# Shaping a nanobody against ribosomal protein uS9

The target is archaeal uS9, a protein of the small ribosomal subunit. The site is a mostly helical surface where hydrophobic side chains lie among charged ones.

Target sequence: MVIETSGARKTAVARATIREGKGRIRINGVPIEIYQPELAKLKMMEPVMLAGDKISKIDISVNMRGGGVIGQAEAARTAISRALVDFFKDQDLEKTFKEYDRALLVNDVRKKLPKKPGGTGARKKKQKSYR

Starting nanobody: QVQLQESGGGLVQAGGSLRLSCTTSGRTSSIGILSWFRQAPGEEREFVGAILVKFGNADYADSVKGRFTISRDNAKNTFYLQMNSLKTEDTAVYYCAALPDERSGGYRYLDYWGQGTQVTVSS

Predicted structure:
């Protein structure tokens, strides 16, 4: 069984592929254990740490592109979290992720444009002049 | 801002134990992840372990798993690294680092590091 999920944060996007395995997690081809910078690695590790022993039963490959370092890490942690929930179909895990941080499962719904157009896309006329 | 200060390093015999402290101050309620790293001379900084502060879940590098434990003093803003069965290859400067909990639009690349504490394990 192979499941593919995605995550996004601003302009960063991530796609996770999950399958049965031995707990191997790779980020853009690099094992997560040695991924740099270390603090971006830790953001992506959040769902892994919450899932605990379930990780030993699966492998995950994540491809990220666009955005900055933190945006990519945020997109990746959402893709990983969705992959884990979809693979295990585990309502308790899903509840744990939501309680920890809703962003693990749900992208921010805000667009790259201002979210209060108001017809009104408007607001700051200078920002509108080139649309 | 968050300030971090490591303490508790020193000289210890192989097989011995040592407990490091990471004292946090400032806006400590914003810490989401508290982690420990180490760096031996001439080597890259190495992950040791981390704890999800709100939930208590912890993870460790394979090289220290079963020997090292991260814990927290709930009455104080202090985190500990308990190091048991120490080996000479554990000799390094140990750092604690904190990653903020904020994920909204104001979030930045900010991370907080302490100054480090030397641990030397003699055979």
């Amino acid at each position: 069984m192979v499941i593919e999920t995605s995550g996004a944060r601003k302009t960063a996007v991530a796609r996770a592929t999950i399958r049965e395995g031995k707990g191997r997690i790779r980020i853009n081809g690099v094992p997560i254990e040695i991924y740099q910078p270390e603090l971006a690695k830790l953001k992506m590790m959040e769902p892994v740490m919450l899932a605990g022993d379930k990780i030993s039963k699966i492998d995950i490959s994540v491809n990220m592109r666009g955005g900055g370092v933190i945006g990519q890490a945020e997109a990746a942690r959402t893709a990983i979290s969705r992959a884990l929930v979809d693979f295990f179909k585990d309502q308790d895990l899903e509840k744990t992720f939501k309680e920890y941080d809703r962003a693990l499962l749900v992208n921010d719904v805000r667009k790259k444009l201002p979210k209060k157009p108001g017809g009104t896309g408007a607001r700051k006329k200078k920002q509108k002049s080139y649309r | 801002q968050v300030q971090l200060q490591e303490s508790g390093g020193g000289l210890v015999q192989a097989g011995g134990s040592l407990r490091l402290s990471c004292t946090t101050s400032g806006r400590t309620s914003s810490i989401g992840i508290l982690s420990w790293f180490r760096q031996a001379p001439g080597e890259e900084r190495e992950f040791v372990g981390a704890i999800l502060v709100k939930f208590g879940n912890a993870d460790y590098a394979d090289s220290v798993k079963g020997r090292f434990t991260i814990s927290r003093d709930n009455a104080k803003n202090t985190f500990y690294l308990q190091m048991n069965s120490l080996k000479t290859e554990d000799t390094a400067v140990y750092y604690c680092a904190a990653l903020p909990d904020e994920r909204s639009g104001g979030y930045r690349y900010l991370d907080y590091w302490g100054q480090g504490t030397q641990v030397t394990v003699s055979s």

Every structure and binding outcome here is computed, and none is measured. Numbering is sequential along each chain, without an antibody scheme. Each mutant is built on the best design so far, the incumbent, and compared with it.

At the start, the nanobody's CDR1 loop and framework cover target L42, CDR2 meets target M49, L50 and Y100, and CDR3 reaches target L39 and I70.

## Mutant 1

Would L52->Y, F55->L, L99->F and S104->D make binding worse or better? Far worse, by prediction.

In the incumbent, CDR2's L52 and F55 share target L50 and Y100. In CDR3, L99 rests on target L39 and K43, while S104 grazes target R9. The mutant has no reliable docking position. Reshaping those hydrophobic contacts may spoil the fit, but no single mutation can be blamed.

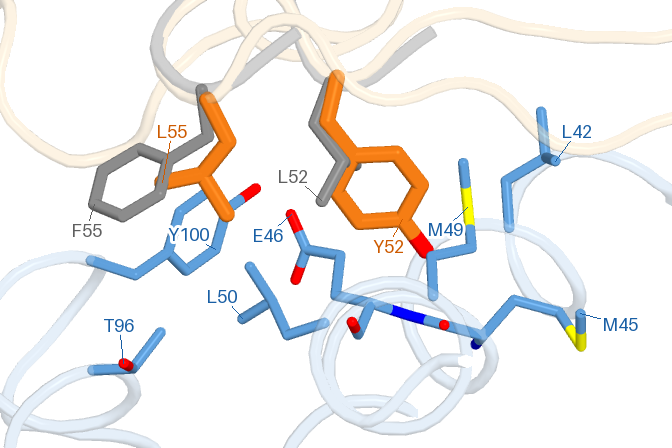
L52->Y and F55->L on the earlier pose near target M49, L50 and Y100, with old side chains gray, new ones orange and target residues blue. Each close-up shows one of several predicted models, with close polar atoms joined by dashes; the text goes by what most predictions agree on, which may be fewer bonds.

## Mutant 2

Do S35->V, L52->V, A58->W and Y107->M help or harm? They harm predicted binding greatly.

Beforehand, CDR1's S35 meets target L42, CDR3's Y107 meets target I70, and CDR2's A58 skims target M49. Afterward the binder's placement is uncertain. Valine may be too short to replace L52, or tryptophan too bulky to replace A58.

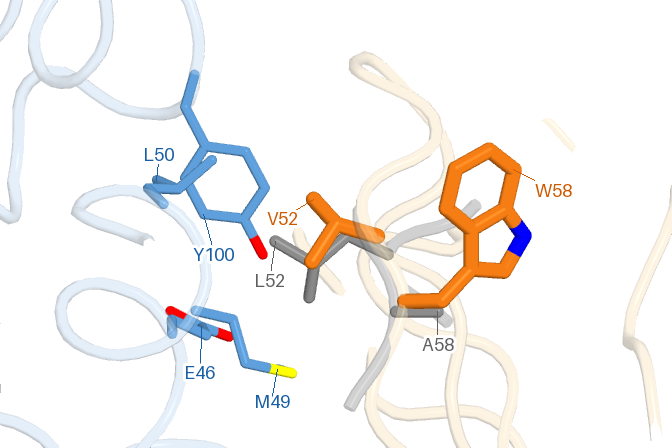
L52->V and A58->W near target E46, M49, L50 and Y100.

## Mutant 3

Is the mutant with Y107->D and Y109->F a stronger binder or a weaker one? It is predicted to be stronger, and becomes the incumbent.

In CDR3, position 107 trades packing against target I70 for a salt bridge to target K10. Y109 has no lasting contact, whereas F109 nestles against target L39, A40, K43, V69 and I70. Losing the hydroxyl plausibly suits this largely nonpolar patch, though either mutation could supply the gain.

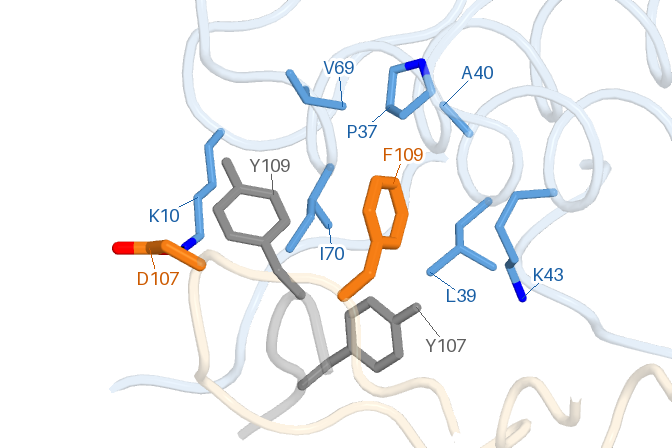
Y109->F and Y107->D near target K10, L39, K43 and I70.

## Mutant 4

If G32->S, R103->P and D111->L were the only differences, would binding stay the same? No, predicted binding rises sharply, and all three carry forward.

In CDR3, D111 touches only target L39, while L111 spans target E38, L39 and L42, plausibly a better home for leucine than for an acid. Proline at 103 gives up salt bridges to target E74, D101 and D108, but also ends a close approach to the like-charged target R77. CDR1's S32 stays marginal.

Elsewhere, binder S35, A50 and W113 gain contacts with target L42, M49 and E38 respectively, while K54, N57 and F109 each lose some contact. The credit cannot be divided among the mutations.

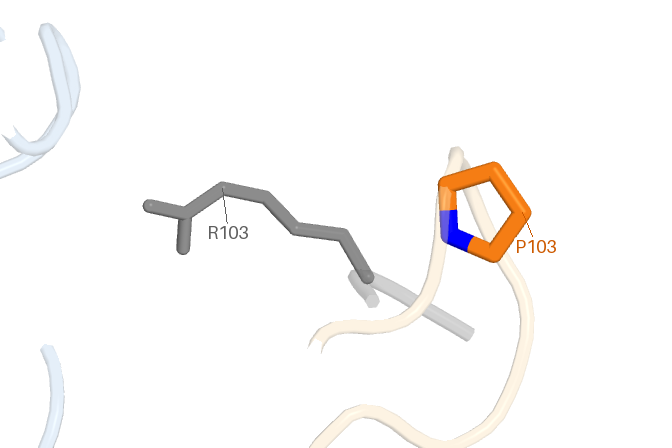
R103->P, with the old binder laid onto the new pose and no target residue close enough to draw.

## Mutant 5

Would E102->V, R108->G and L110->T make binding worse or better? Neither, the prediction says, so the incumbent stays.

CDR3 positions 102 and 108 lack steady contacts before and after, and 110 only brushes target L39. Binder N57 picks up target M49 without evident benefit.

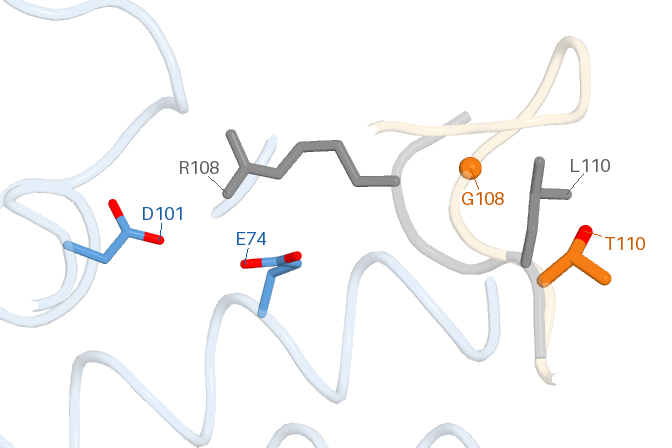
R108->G and L110->T with target E74 and D101.

## Mutant 6

Do S32->Y, I33->N, F109->K and L111->I help or harm? They severely harm modelled binding.

Although S32 is peripheral, I33 lies against target L42 and E46, F109 against target L39 and I70, and L111 against target E38, L39 and L42. No dependable complex emerges, perhaps because polar asparagine and charged lysine replace hydrophobic packing.

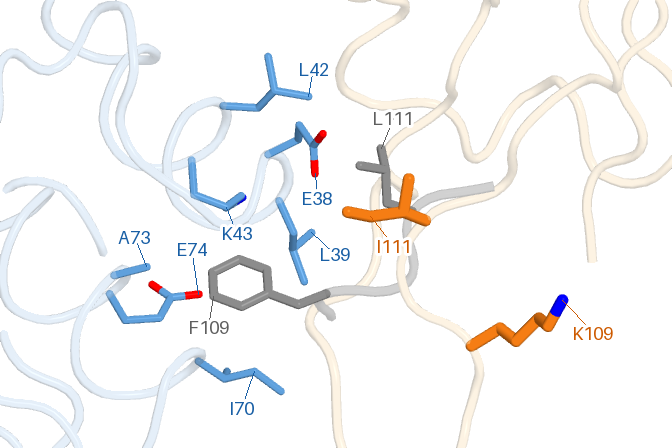
L111->I and F109->K on the earlier pose near target L39, L42 and I70.

## Mutant 7

Do L52->Y and F109->Y give a stronger binder or a weaker one? A much weaker one is predicted.

L52 sits among target M49, L50 and Y100, and F109 on target L39 and I70. Tyrosine brings a hydroxyl to both nonpolar patches and extra bulk at 52, which may explain why the mutant finds no convincing placement.

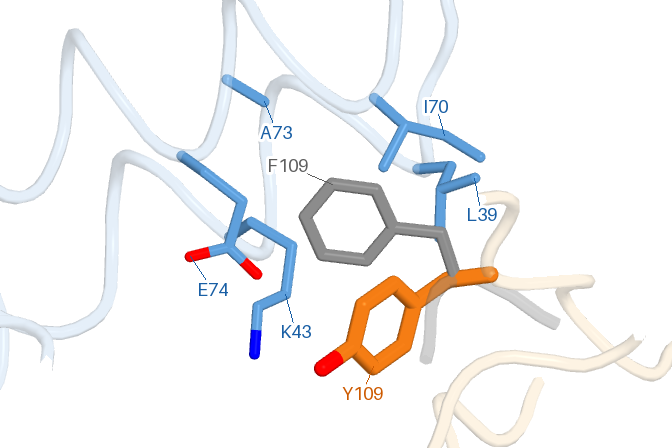
F109->Y on the earlier pose near target L39, K43 and I70.

## Mutant 8

With only N57->W and A58->Q changed, would binding stay the same? No, computed binding falls steeply.

CDR2's N57 hydrogen-bonds to the backbone of target M49 and leans on target L50, while A58 hardly reaches the target. The mutant's pose is unresolved. Tryptophan probably cannot reproduce that compact bond, and glutamine may add crowding.

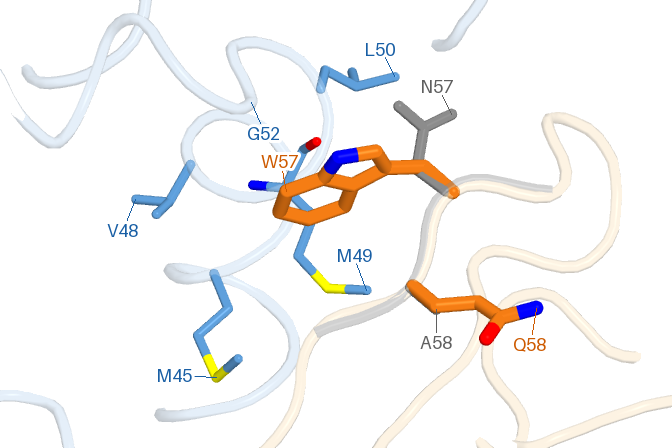
N57->W and A58->Q on the earlier pose near target M45, M49 and L50.

## Mutant 9

Would A58->T, E102->V and S104->D make binding worse or better? Neither is expected, and the incumbent remains.

Threonine skims target M49 as alanine does, and the two CDR3 positions stay unengaged. Binder N57 again adds contact with target M49.

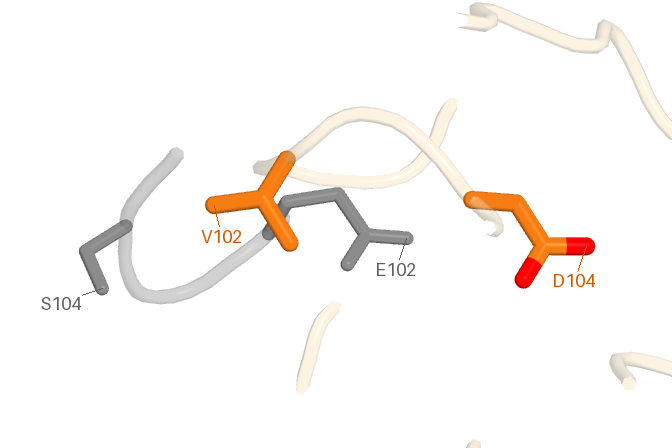
S104->D and E102->V, with the old binder on the new pose and no target residue within drawing range.

## Mutant 10

Do I51->L, L52->R and A58->F help or harm? They do great harm to predicted binding.

CDR2's I51 and A58 only graze target M49, but L52 fits against target M49, L50 and Y100. A long, charged arginine seems ill suited there, though without a trustworthy pose the cause stays open.

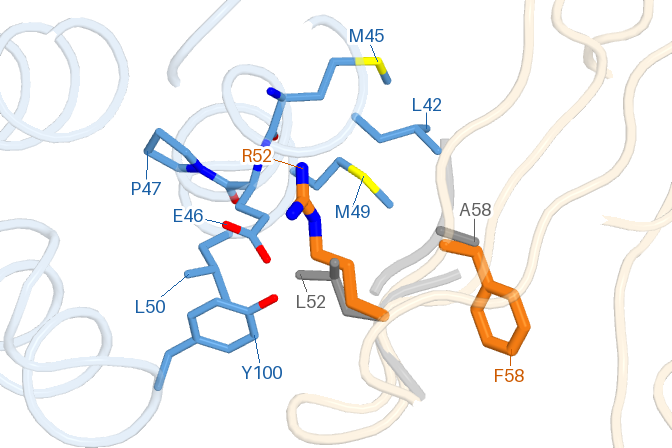
L52->R and A58->F on the earlier pose near target E46, M49, L50 and Y100.

## Mutant 11

Is the mutant with S104->D and R108->T stronger or weaker? Neither: its modelled binding is about equal, and it is set aside.

Neither CDR3 position holds the target before or after. Binder N57 gains target M49 and D107 bridges to target K10, with no clear payoff.

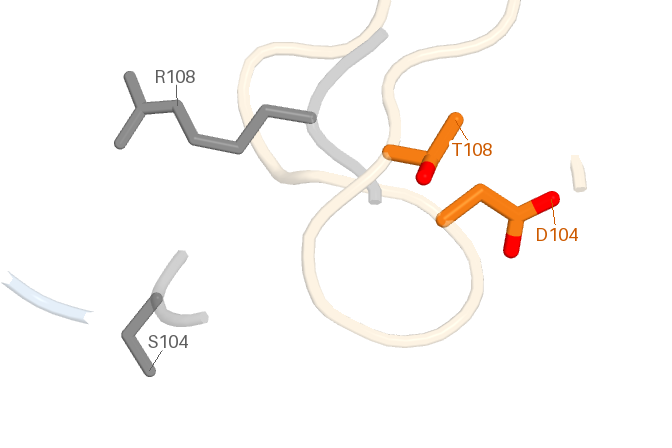
R108->T and S104->D, with the old binder on the new pose and no target residue near enough to show.

## Mutant 12

If only L52->F and A58->Y differed, would binding hold steady? No, it is predicted to drop a long way.

The mutant cannot be placed reliably. Phenylalanine keeps position 52 hydrophobic, so shape may matter against target M49, L50 and Y100. Alternatively, tyrosine at 58 may crowd the edge of target M49.

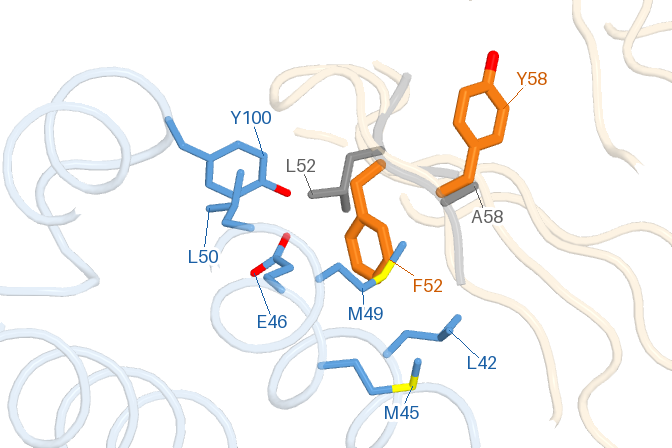
L52->F and A58->Y on the earlier pose near target M49, L50 and Y100.

## Mutant 13

Would S104->D and G105->L make binding worse or better? Neither, as computed, so the incumbent stands.

Both CDR3 positions remain without steady target partners, which may explain their tolerance. Binder D107 again gains its salt bridge to target K10.

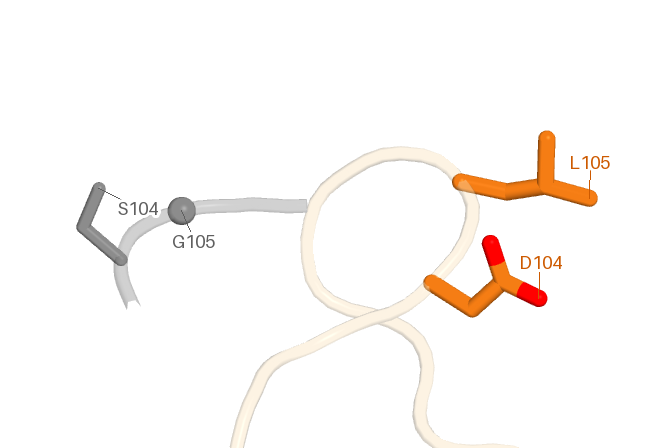
S104->D and G105->L, with the old binder on the new pose and no target residue close enough to appear.

## Mutant 14

Do A58->T, P100->A, R108->G and L110->T help or harm? They help predicted binding, and this mutant becomes the incumbent.

Direct contacts explain little. Binder position 100 stays unengaged, 58 and 110 still brush target M49 and L39, and G108 now just reaches target I70 and E74. Elsewhere, framework F47 gains target L42, and CDR2's K54 hydrogen-bonds to the backbone of target E99 and Y100.

A more flexible CDR3 may let the binder settle differently. Only P100->A is absent from the neutral mutants 5 and 9, but it is not tested alone.

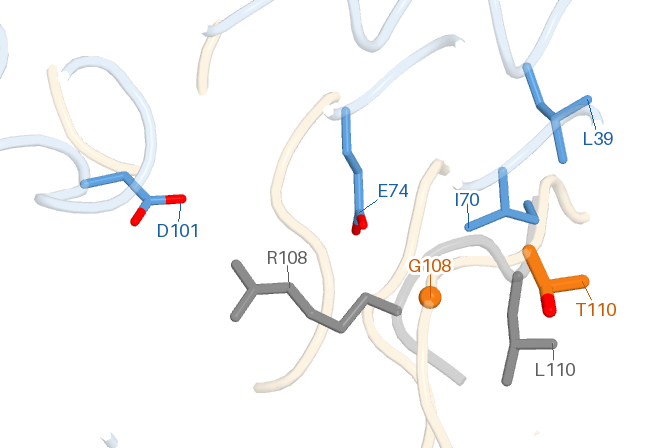
R108->G and L110->T near target L39, I70, E74 and D101.

## Mutant 15

Do E102->L, G105->L, D107->R and T110->Y give a stronger binder or a weaker one? Neither: predicted binding is similar, and the incumbent stays.

D107 forms salt bridges to target K10 and R110, whereas R107 merely skims target I70. The other new side chains have no steady contact. Those bridges therefore appear dispensable, unless the accompanying mutations compensate.

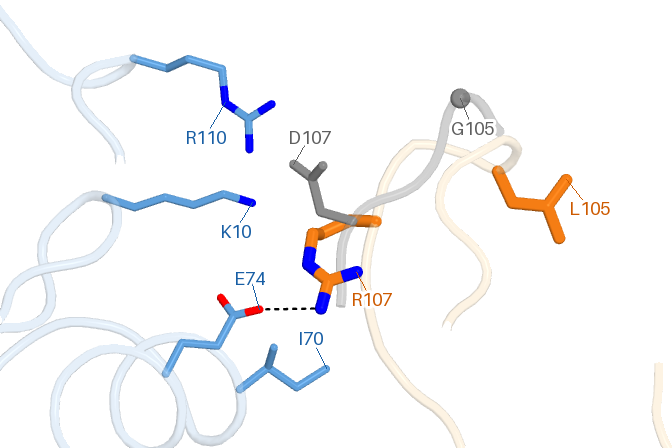
D107->R and G105->L near target K10, I70, E74 and R110.

## Mutant 16

With K54->H, F55->K and L111->V as the only differences, would binding stay the same? No, modelled binding decreases greatly.

H54 loses the hydrogen bonds to the backbone of target E99 and Y100. K55 keeps target L50 and Y100 and forms a salt bridge with target E99, but loses target T96. The shorter V111 retains only target L39. The new charge pair apparently cannot repay these losses.

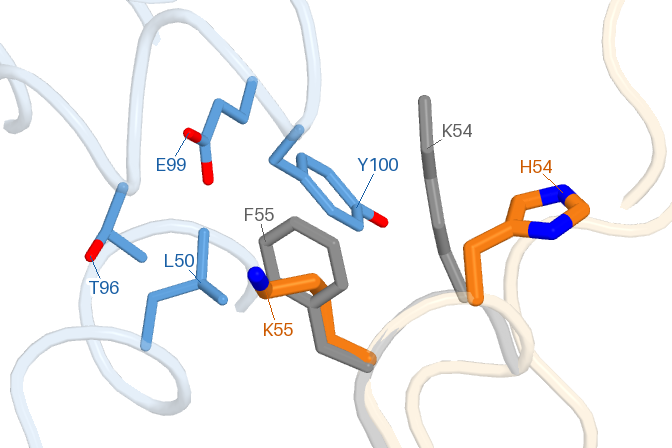
F55->K and K54->H near target L50, T96, E99 and Y100.

## Mutant 17

Would L52->E, K54->H and D59->V make binding worse or better? Much worse, according to the prediction.

E52 still lies against target M49, L50 and Y100, probably a costly place for a charge, especially near target E46. H54 touches target Y100 but lacks lysine's hydrogen bonds. In CDR2, V59 keeps target M49 and adds target M45. Meanwhile, binder N57 loses target L50, and binder L99 and F109 lose target L39.

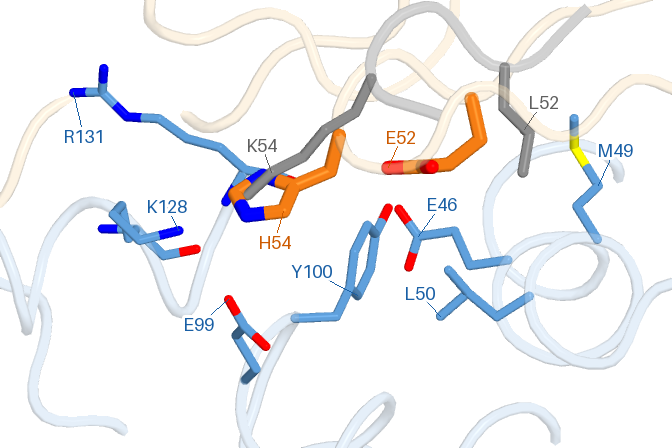
L52->E and K54->H near target E46, M49, L50, E99 and Y100.

## What this target wants

The best design is mutant 14, predicted to bind far better than the start. It carries G32->S, A58->T, P100->A, R103->P, Y107->D, R108->G, Y109->F, L110->T and D111->L.

Final sequence: QVQLQESGGGLVQAGGSLRLSCTTSGRTSSISILSWFRQAPGEEREFVGAILVKFGNTDYADSVKGRFTISRDNAKNTFYLQMNSLKTEDTAVYYCAALADEPSGGDGFTLYWGQGTQVTVSS

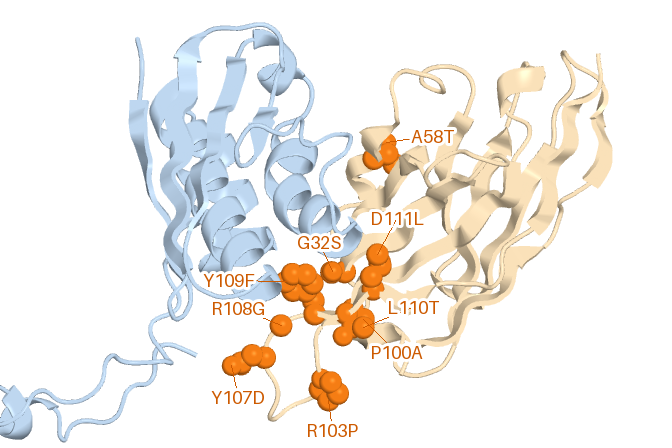
The final complex, with the target pale blue, the binder pale orange and side chains that differ from the start as orange spheres.

The predictions favor hydrophobic coverage of two patches. Binder L52 and F55 cover the one around target M49, L50 and Y100, flanked by K54 and N57, which hydrogen-bond to the target backbone. Binder I33, L99, F109 and L111, with framework F37 and F47, cover the one around target L39, L42 and I70.

Binder positions 102, 104 and 105 tolerate the substitutions tried, and D107's salt bridges seem optional. The predictions disfavor mutants that replace L52, put charge at 55 or 109, or add bulk at 57 or 58 beyond a threonine at the latter. Because the mutations come in groups, each of these preferences remains an inference.